# Shaping a minibinder against ATP synthase subunit delta

The target is ATP synthase subunit delta from Candidatus Falkowbacteria, or possibly one domain of it.

Target sequence: MKITIKQYAQSLYESLAEIESEVDVKVALNNFVKLLSARRSLNKTGKIIAEFEKIWNREQGIVEGELVSAKKLDNGIIELLNCHIVKLLSIKEVNLANQIDKNILGGFIVKVGDTVIDGSVKNQLNNLKNKLIL

Starting minibinder, 93 residues: NNKKKVNDKETLLRAIFILYGFAYLYLKKKLKRKLNGEDDDEDDGAEIFDEEMYEEFLNVWEEVDEFENVEEIEEGIKKLQKKIKKLKKMLAQ

This is the structural model for those sequences.
Amino acid sequence: MKITIKQYAQSLYESLAEIESEVDVKVALNNFVKLLSARRSLNKTGKIIAEFEKIWNREQGIVEGELVSAKKLDNGIIELLNCHIVKLLSIKEVNLANQIDKNILGGFIVKVGDTVIDGSVKNQLNNLKNKLIL
Amino acid sequence: NNKKKVNDKETLLRAIFILYGFAYLYLKKKLKRKLNGEDDDEDDGAEIFDEEMYEEFLNVWEEVDEFENVEEIEEGIKKLQKKIKKLKKMLAQ
């Protein structure tokens, strides 16, 4: 059976997760490198590192998300959004990658996993229209 | 067992730096072998992973220990990534 990038990254994470000293971290990393060499997988190191970082963040309770806004948001507003998202989703921390999309009239859209919080002006105007129609 | 996960950003970044340091040394050794006419397409860890490479790997450990904060570690990672990109171009010719 072929060992996948995700399996390599998970194995690395598990070997480091129980370690309490820097000396043992060095031993674990050296052993991992020897494993990659023995499996002729040293060319996969970059992809393994990327996946390892994803596992690390997930296990620390850091959830990745996307924040789309028409203009760059003030850091204070982003911090307030982070706090609300953390409470709403019952997670420890959220890391939002900010993207600018001029097609949004204003406001913001947050996407975290399957959750979408649509605070755009377009959505707010649509909600108001629906209430006014009847 | 109340073992704590290795859980701070500094520890994560130190581990990432060391792994990129090894990737750099591997590519550097592979390029040296290619220039000497010894390269083949298969990665043979026994032939690449010698005592000289381990000695250079110890230097990576010393370098990571000299970083004082997260920003220095991140800068070091960026420098390694640039060196790795350069080596990959040279290997591709």

Every structure and effect described here is a computed prediction, and none has been confirmed by experiment.

## The binder's helices and their connecting loop

Following M53F, in the binder's helix 2, how does the design compare with the starting one? It is predicted to bind worse, so M53 stays. The methionine has no lasting contact with the target, and the phenylalanine variant cannot be placed on the target with confidence. A rigid ring may fit poorly where a flexible chain sat, but the contacts cannot tell us.

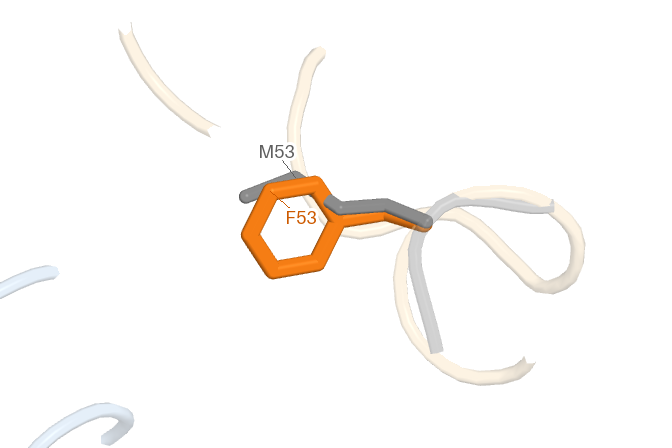
M53F is laid onto the earlier design's pose, with the old side chain gray and the new one orange; target residues, blue in close-ups, are too distant to appear here. Only one of the repeated predictions is pictured each time, with dashes for its possible hydrogen bonds; some don't hold up in repeat predictions, and the text doesn't count them.

What does G45D, in the loop connecting the binder's helices, mean for binding? Predicted binding is essentially unaltered, and we keep the glycine. G45 only grazes the target's S37, whereas aspartate rests against the target's L42 and hydrogen bonds to its backbone. The cost of taking a charged group out of water, or of restricting a flexible loop, may cancel what the bond offers.

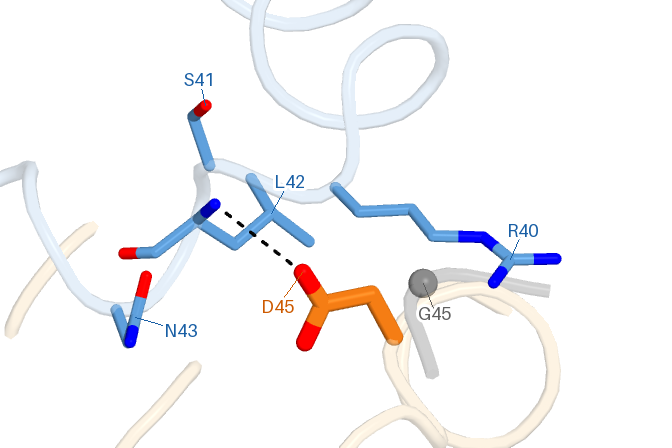
G45D is shown near the target's R40, S41, L42 and N43, with the old binder laid onto the new pose.

Does binding survive R14I, in the binder's helix 1? Yes, and it is predicted to improve, making this the best design so far. Arginine only brushes the target's E22, and isoleucine has no steady partner, so the explanation may lie in how the helix settles.

The binder's A15, L19 and F57 gain packing against the target's F52, F32 and N30, respectively. Meanwhile L19 leaves the target's L29, and the binder's D65 loses its salt bridge to the target's K26. The new packing plausibly outweighs those losses.

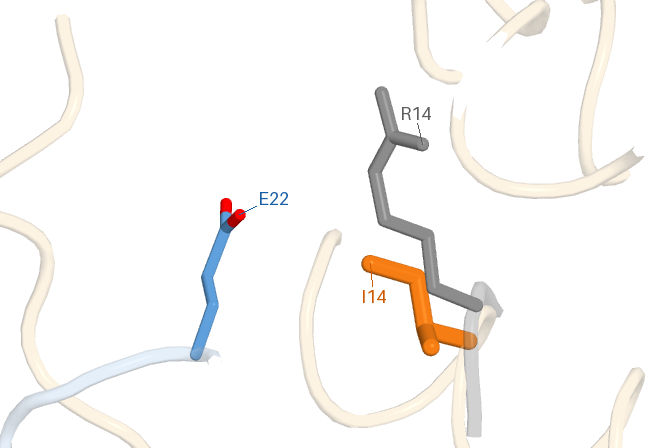
R14I is shown beside the target's E22.

Would you expect F49E, in the connecting loop, to strengthen, weaken or preserve binding? The prediction is that it roughly preserves it, and F49 stays. The ring lies against the target's K34 and S37, while glutamate finds no regular partner, even with that lysine available. This patch of packing seems to contribute little at this stage.

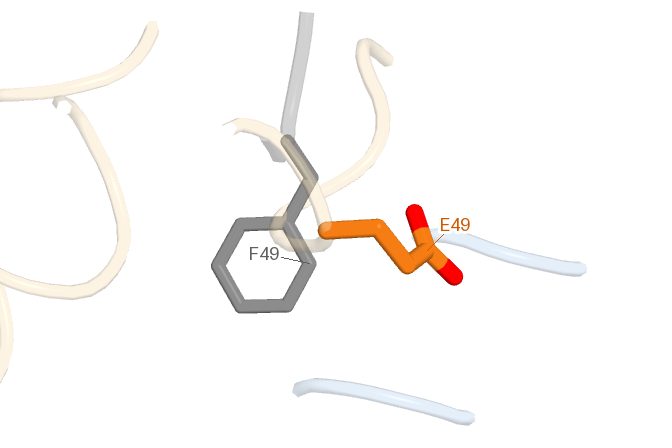
F49E is shown with the old binder laid onto the new pose and no target residue near enough to draw.

## The binder's loops

With D8K, in the binder's N-terminal loop, how does the variant compare with the best design so far? It is predicted to bind better, and K8 is carried forward. Aspartate hardly reaches the target's W56, but lysine lies against that ring and hydrogen bonds to the backbone of the target's A17. A long hydrocarbon stem ending in a hydrogen bond donor can do both jobs, though simply removing the aspartate may also help.

Nearby, the binder's V6 gains a backbone-to-backbone hydrogen bond with the target's E20 and packing against its E22. The binder's F57 loses contact with the target's N30.

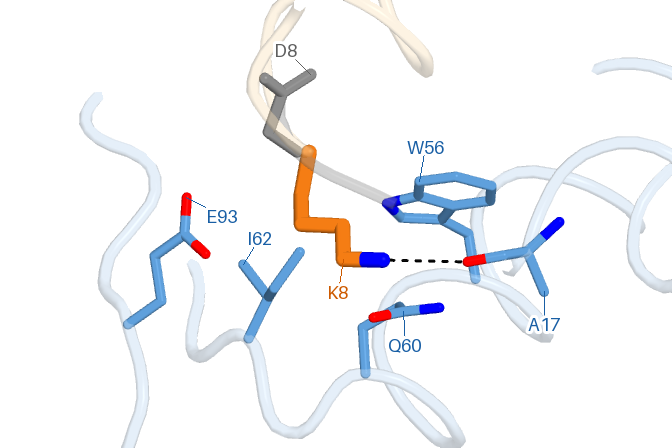
D8K is shown with the target's A17, W56, Q60, I62 and E93, the old binder laid onto the new pose.

What is the consequence of G45D now that the binder carries I14 and K8? Modelled binding is again about the same, and glycine remains. Here G45 skims the target's R40, while aspartate packs against both R40 and L42. In both backgrounds, then, extra contact at this loop position brings no clear benefit.

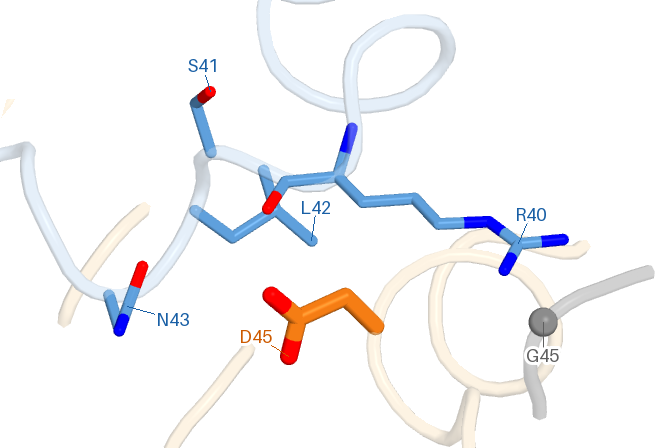
G45D appears beside the target's R40, S41, L42 and N43, with the old binder laid onto the new pose.

## The helical faces and their flanking loops

Does binding come through W61L, in the binder's helix 2, intact? Yes, and the prediction improves, so L61 joins the best design so far. Tryptophan packs against the target's K26 and L29 and hydrogen bonds to its N30. Leucine keeps only K26 as a partner, packing against it and adding a hydrogen bond through its own backbone.

Helix 1 adjusts too. The binder's I14, I16 and L19 gain contact with the target's V25, F52 and L29, respectively, although I16 leaves the target's I49. We can infer that the smaller side chain lets the neighbouring helix sit better on this hydrophobic surface.

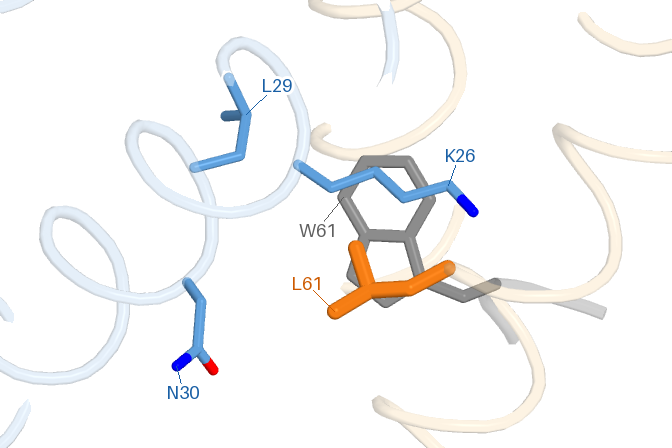
W61L is shown with the target's K26, L29 and N30.

What is your best estimate for K8I in the N-terminal loop together with I14N in helix 1? The pair weakens predicted binding, and neither edit is kept. Position 8 trades packing on the target's W56 for a faint touch of its Q60, and position 14 trades the target's V25 for a faint touch of its E22.

The binder's K3 also loses packing with the target's S21 and a salt bridge with its D24, and the binder's K4 loses a backbone hydrogen bond with E22. Polar asparagine is probably a poor partner for valine, but we cannot assign the loss to either edit alone.

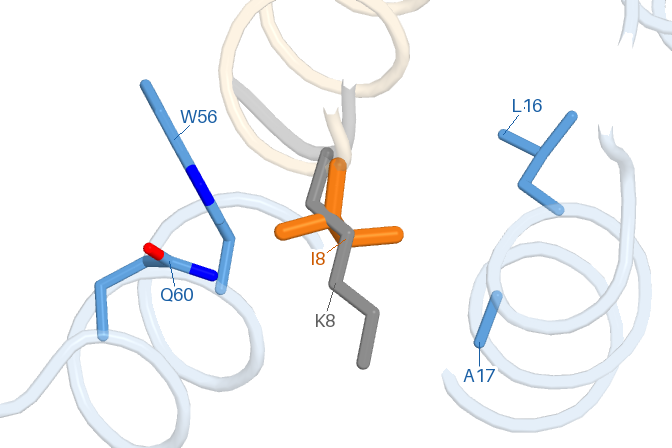
K8I is shown with the target's L16, A17, W56 and Q60.

How does a binder with Y26W in helix 1 and V64Y in helix 2 compare with the best design so far? It is expected to bind worse, so both edits are dropped. Tryptophan keeps the tyrosine's contacts with the target's L42 and N43. Y64 keeps the valine's contacts with the target's E22 and K26, and even adds a hydrogen bond to E22.

The losses lie elsewhere: the binder's K4 gives up a salt bridge to E22, its I16 leaves the target's F52, and its L61 stops packing against K26. Added bulk may displace these neighbours, though either edit could be responsible.

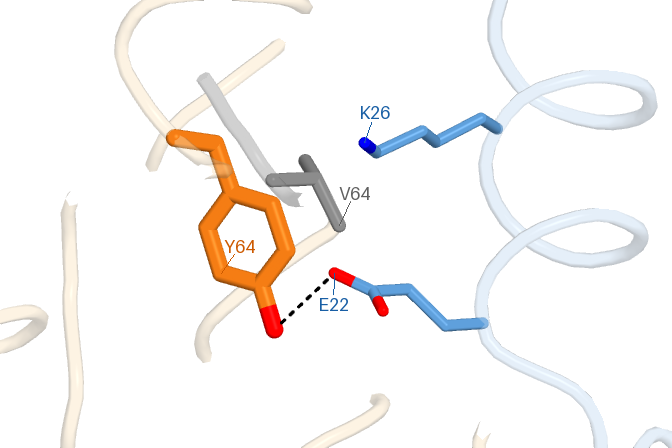
V64Y is shown with the target's E22 and K26.

How would you sum up K8L in the N-terminal loop combined with D44I in the connecting loop? Computed binding is about unchanged, and K8 and D44 stay. Leucine gives up the lysine's packing on the target's W56 and only skims its A17 and Q60. Isoleucine gives up the aspartate's packing on the target's N43 and just reaches its R40. Unless the edits offset each other, the contact between lysine and W56 is dispensable, and D8K may have helped mainly by removing aspartate.

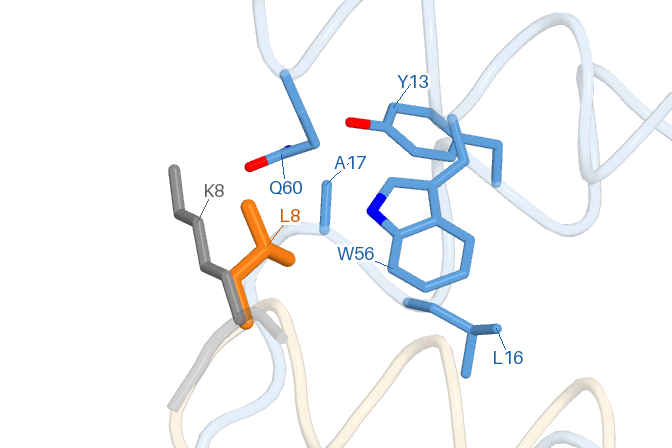
K8L is shown with the target's Y13, L16, A17, W56 and Q60.

Does binding withstand L12P and A23Q together, both in helix 1? Yes, and it is predicted to strengthen, so both are carried forward. Proline packs against the target's F52 and W56, as leucine did. It often disrupts helices, but is usually better tolerated near their beginning, as here. Alanine scarcely reaches the target's T45 and I49, while the longer glutamine settles against T45.

The binder's I16 also regains I49, and the backbones of its E42 and D44 form hydrogen bonds with the target's R40 and S41, respectively. Neither edit is tested alone, so the credit belongs to the pair.

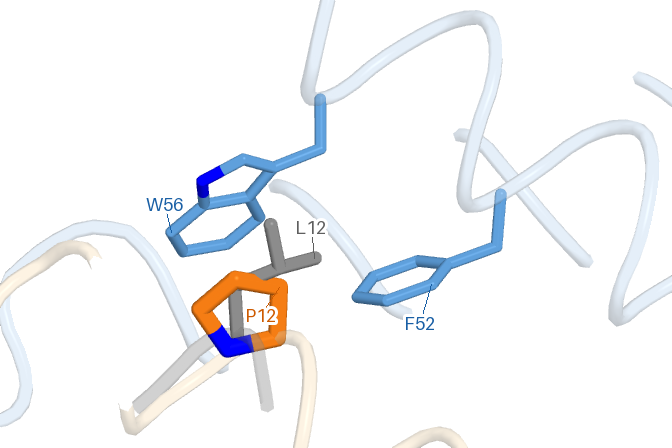
L12P is shown against the target's F52 and W56.

## The polar edges and the hydrophobic centre

Do K3Q and K5M, both in the N-terminal loop, strengthen, weaken or preserve binding? They preserve it, by this prediction, and the lysines stay. Glutamine loses K3's marginal contact with the target's S21. Methionine packs against the target's E20, where K5 only brushed E20 and S21. The backbone hydrogen bond between the binder's D44 and the target's S41 disappears, suggesting that it is not essential.

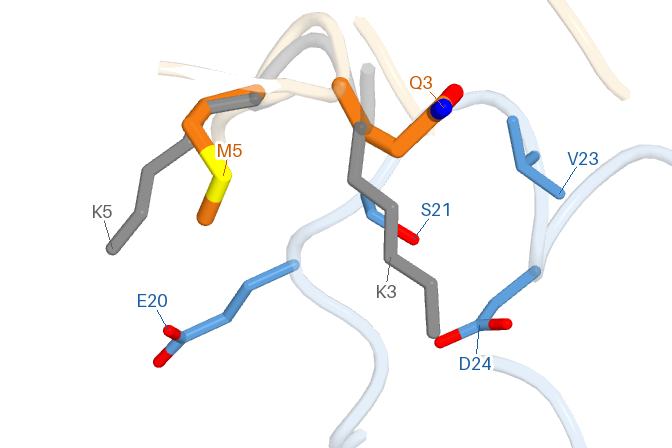
K5M and K3Q are shown with the target's E20, S21, V23 and D24.

After E42Q in the connecting loop, how does the binder measure up to the best design so far? It is predicted to bind comparably, and E42 is retained. Both residues hydrogen bond to the target's R40 through their backbone, which probably explains why the side chain's charge matters so little.

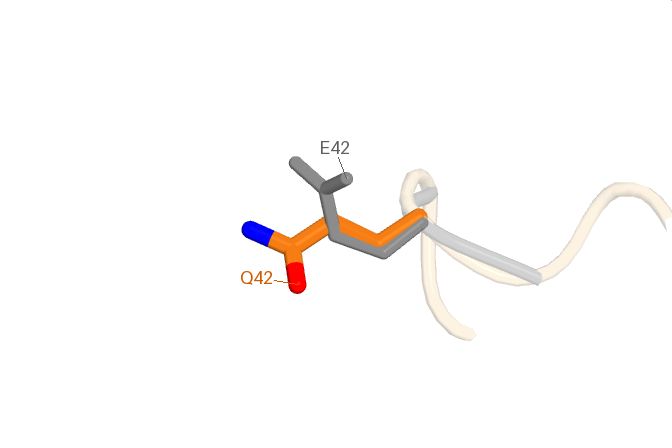
E42Q is shown with no target residue close enough to draw.

What does I16M, in helix 1, do to binding? It leaves modelled binding much as it was, so I16 stays. Isoleucine touches the target's I49, F52 and E53, and methionine keeps the latter two. In the connecting loop, the binder's D43 replaces D44 against the target's R40, while the backbone bonds from E42 to R40 and from D44 to the target's S41 are lost. The loop seems able to rearrange at little cost.

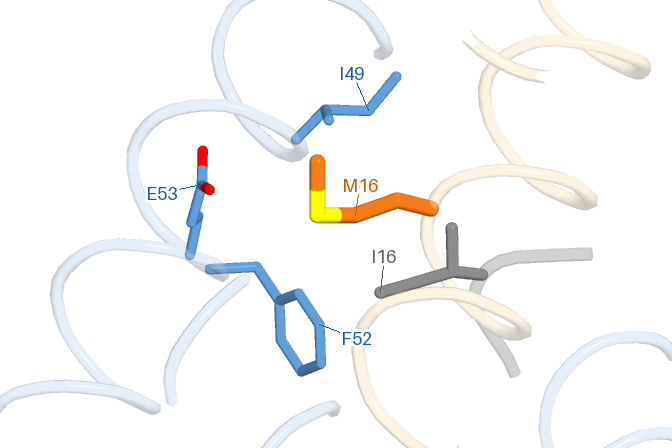
I16M is shown with the target's I49, F52 and E53.

Does binding survive E62Q, in helix 2? Yes, it is predicted to remain intact, but with no clear gain the edit is set aside. Glutamate makes only glancing contact with the target's K26, and glutamine has no steady contact, so there is apparently little to lose.

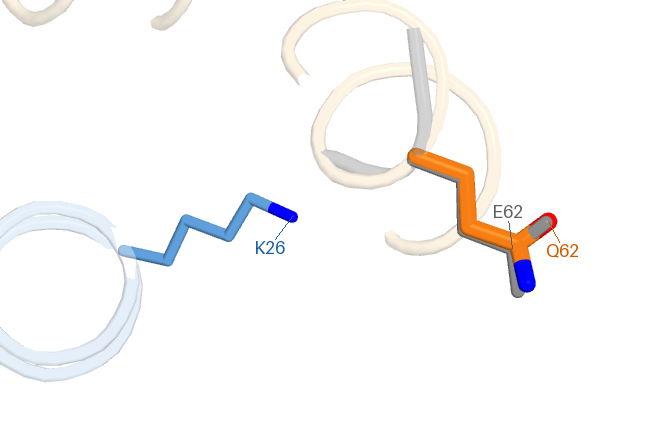
E62Q is shown near the target's K26.

Would you estimate that I16L, back in helix 1, strengthens, weakens or preserves binding? The computed answer is that it preserves it, and isoleucine again stays. Like methionine, leucine holds the target's F52 and E53 but lets go of its I49. The binder's Q23 picks up I49 and its L19 reaches the target's L12, while its D44 stops packing against the target's L42. Position 16 appears to accept several hydrophobic shapes of similar size.

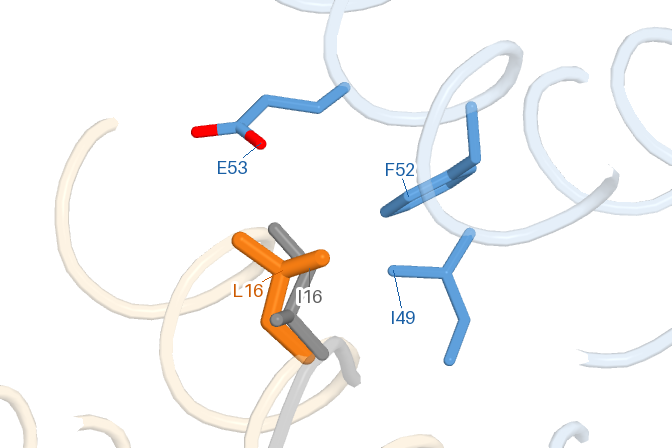
I16L is shown with the target's I49, F52 and E53.

Following E47D in the connecting loop, how does binding compare with that of the best design so far? It is predicted to be similar, and E47 remains. Glutamate forms a salt bridge with the target's R40, which the shorter aspartate hardly reaches. The binder's D44 gains a backbone-to-backbone hydrogen bond with the target's L42, but loses its packing there and its bond to the backbone of the target's N43. Either the salt bridge is worth little or the rearrangement compensates.

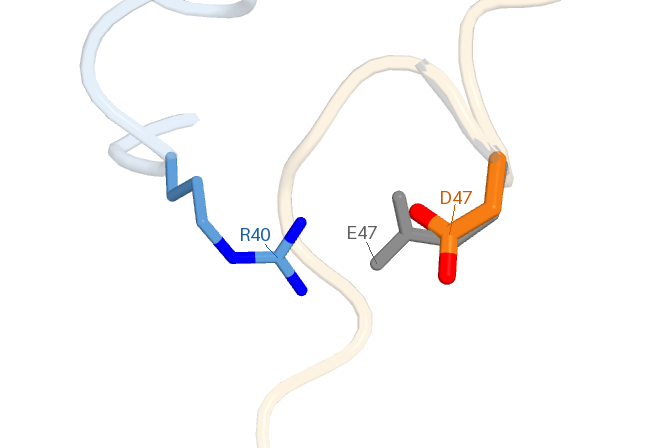
E47D is shown beside the target's R40.

What follows from reversing a charge in helix 2 with D65R? Predicted binding is about unaltered, and D65 stays. Aspartate forms a salt bridge with the target's K26 but also sits near the target's negatively charged E22. Arginine only grazes either residue, so an attraction and a repulsion may vanish together.

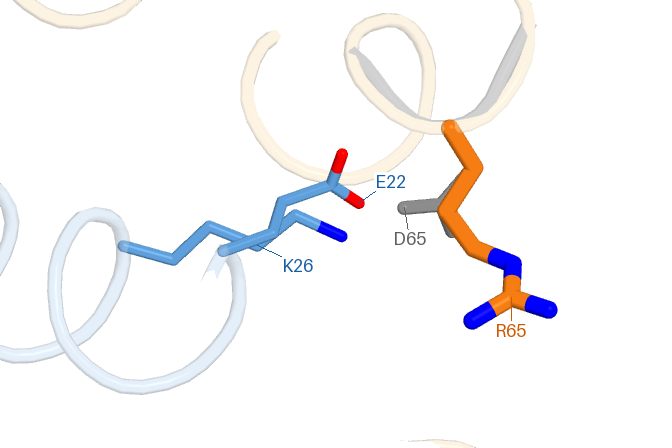
D65R is shown with the target's E22 and K26.

## The whole interface

The best design overall carries D8K, L12P, R14I, A23Q and W61L. It is predicted to bind far better than the start, and its interface is modelled with confidence.

Final sequence: NNKKKVNKKETPLIAIFILYGFQYLYLKKKLKRKLNGEDDDEDDGAEIFDEEMYEEFLNVLEEVDEFENVEEIEEGIKKLQKKIKKLKKMLAQ

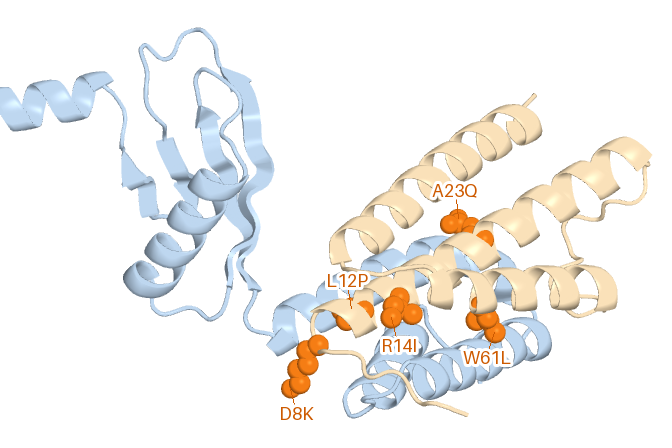
The final complex shows the target in pale blue and the binder in pale orange, with side chains that differ from the start as orange spheres.

So what does this target want from a binder? The predictions favor a largely hydrophobic face on helix 1. The binder's P12, A15 and I16 meet the target's F52, with P12 also against its W56. The binder's I14, I18, L19, Y20 and F22 cover the target's V25, L29, F32, V33, L42 and I49, while Q23 and Y26 reach its T45 and N43. Isoleucine is favored over arginine at position 14, P12 and Q23 are favored as a pair, and isoleucine, leucine and methionine all serve at 16.

On helix 2, the predictions favor leucine over tryptophan at 61, beside the target's K26, and methionine over phenylalanine at 53. In the N-terminal loop they favor lysine over aspartate at 8, and the backbones of the binder's K4 and V6 pair with the target's E22 and E20. The connecting loop, lying along the target's R40 to N43, tolerates varied side chains without rewarding any of the replacements tried.

The predictions argue against combining larger rings at binder positions 26 and 64, and against pairing isoleucine at 8 with asparagine at 14. The edits they favor all come with new contacts beyond the edited position, so judge each side chain by how the rest of the binder settles around it.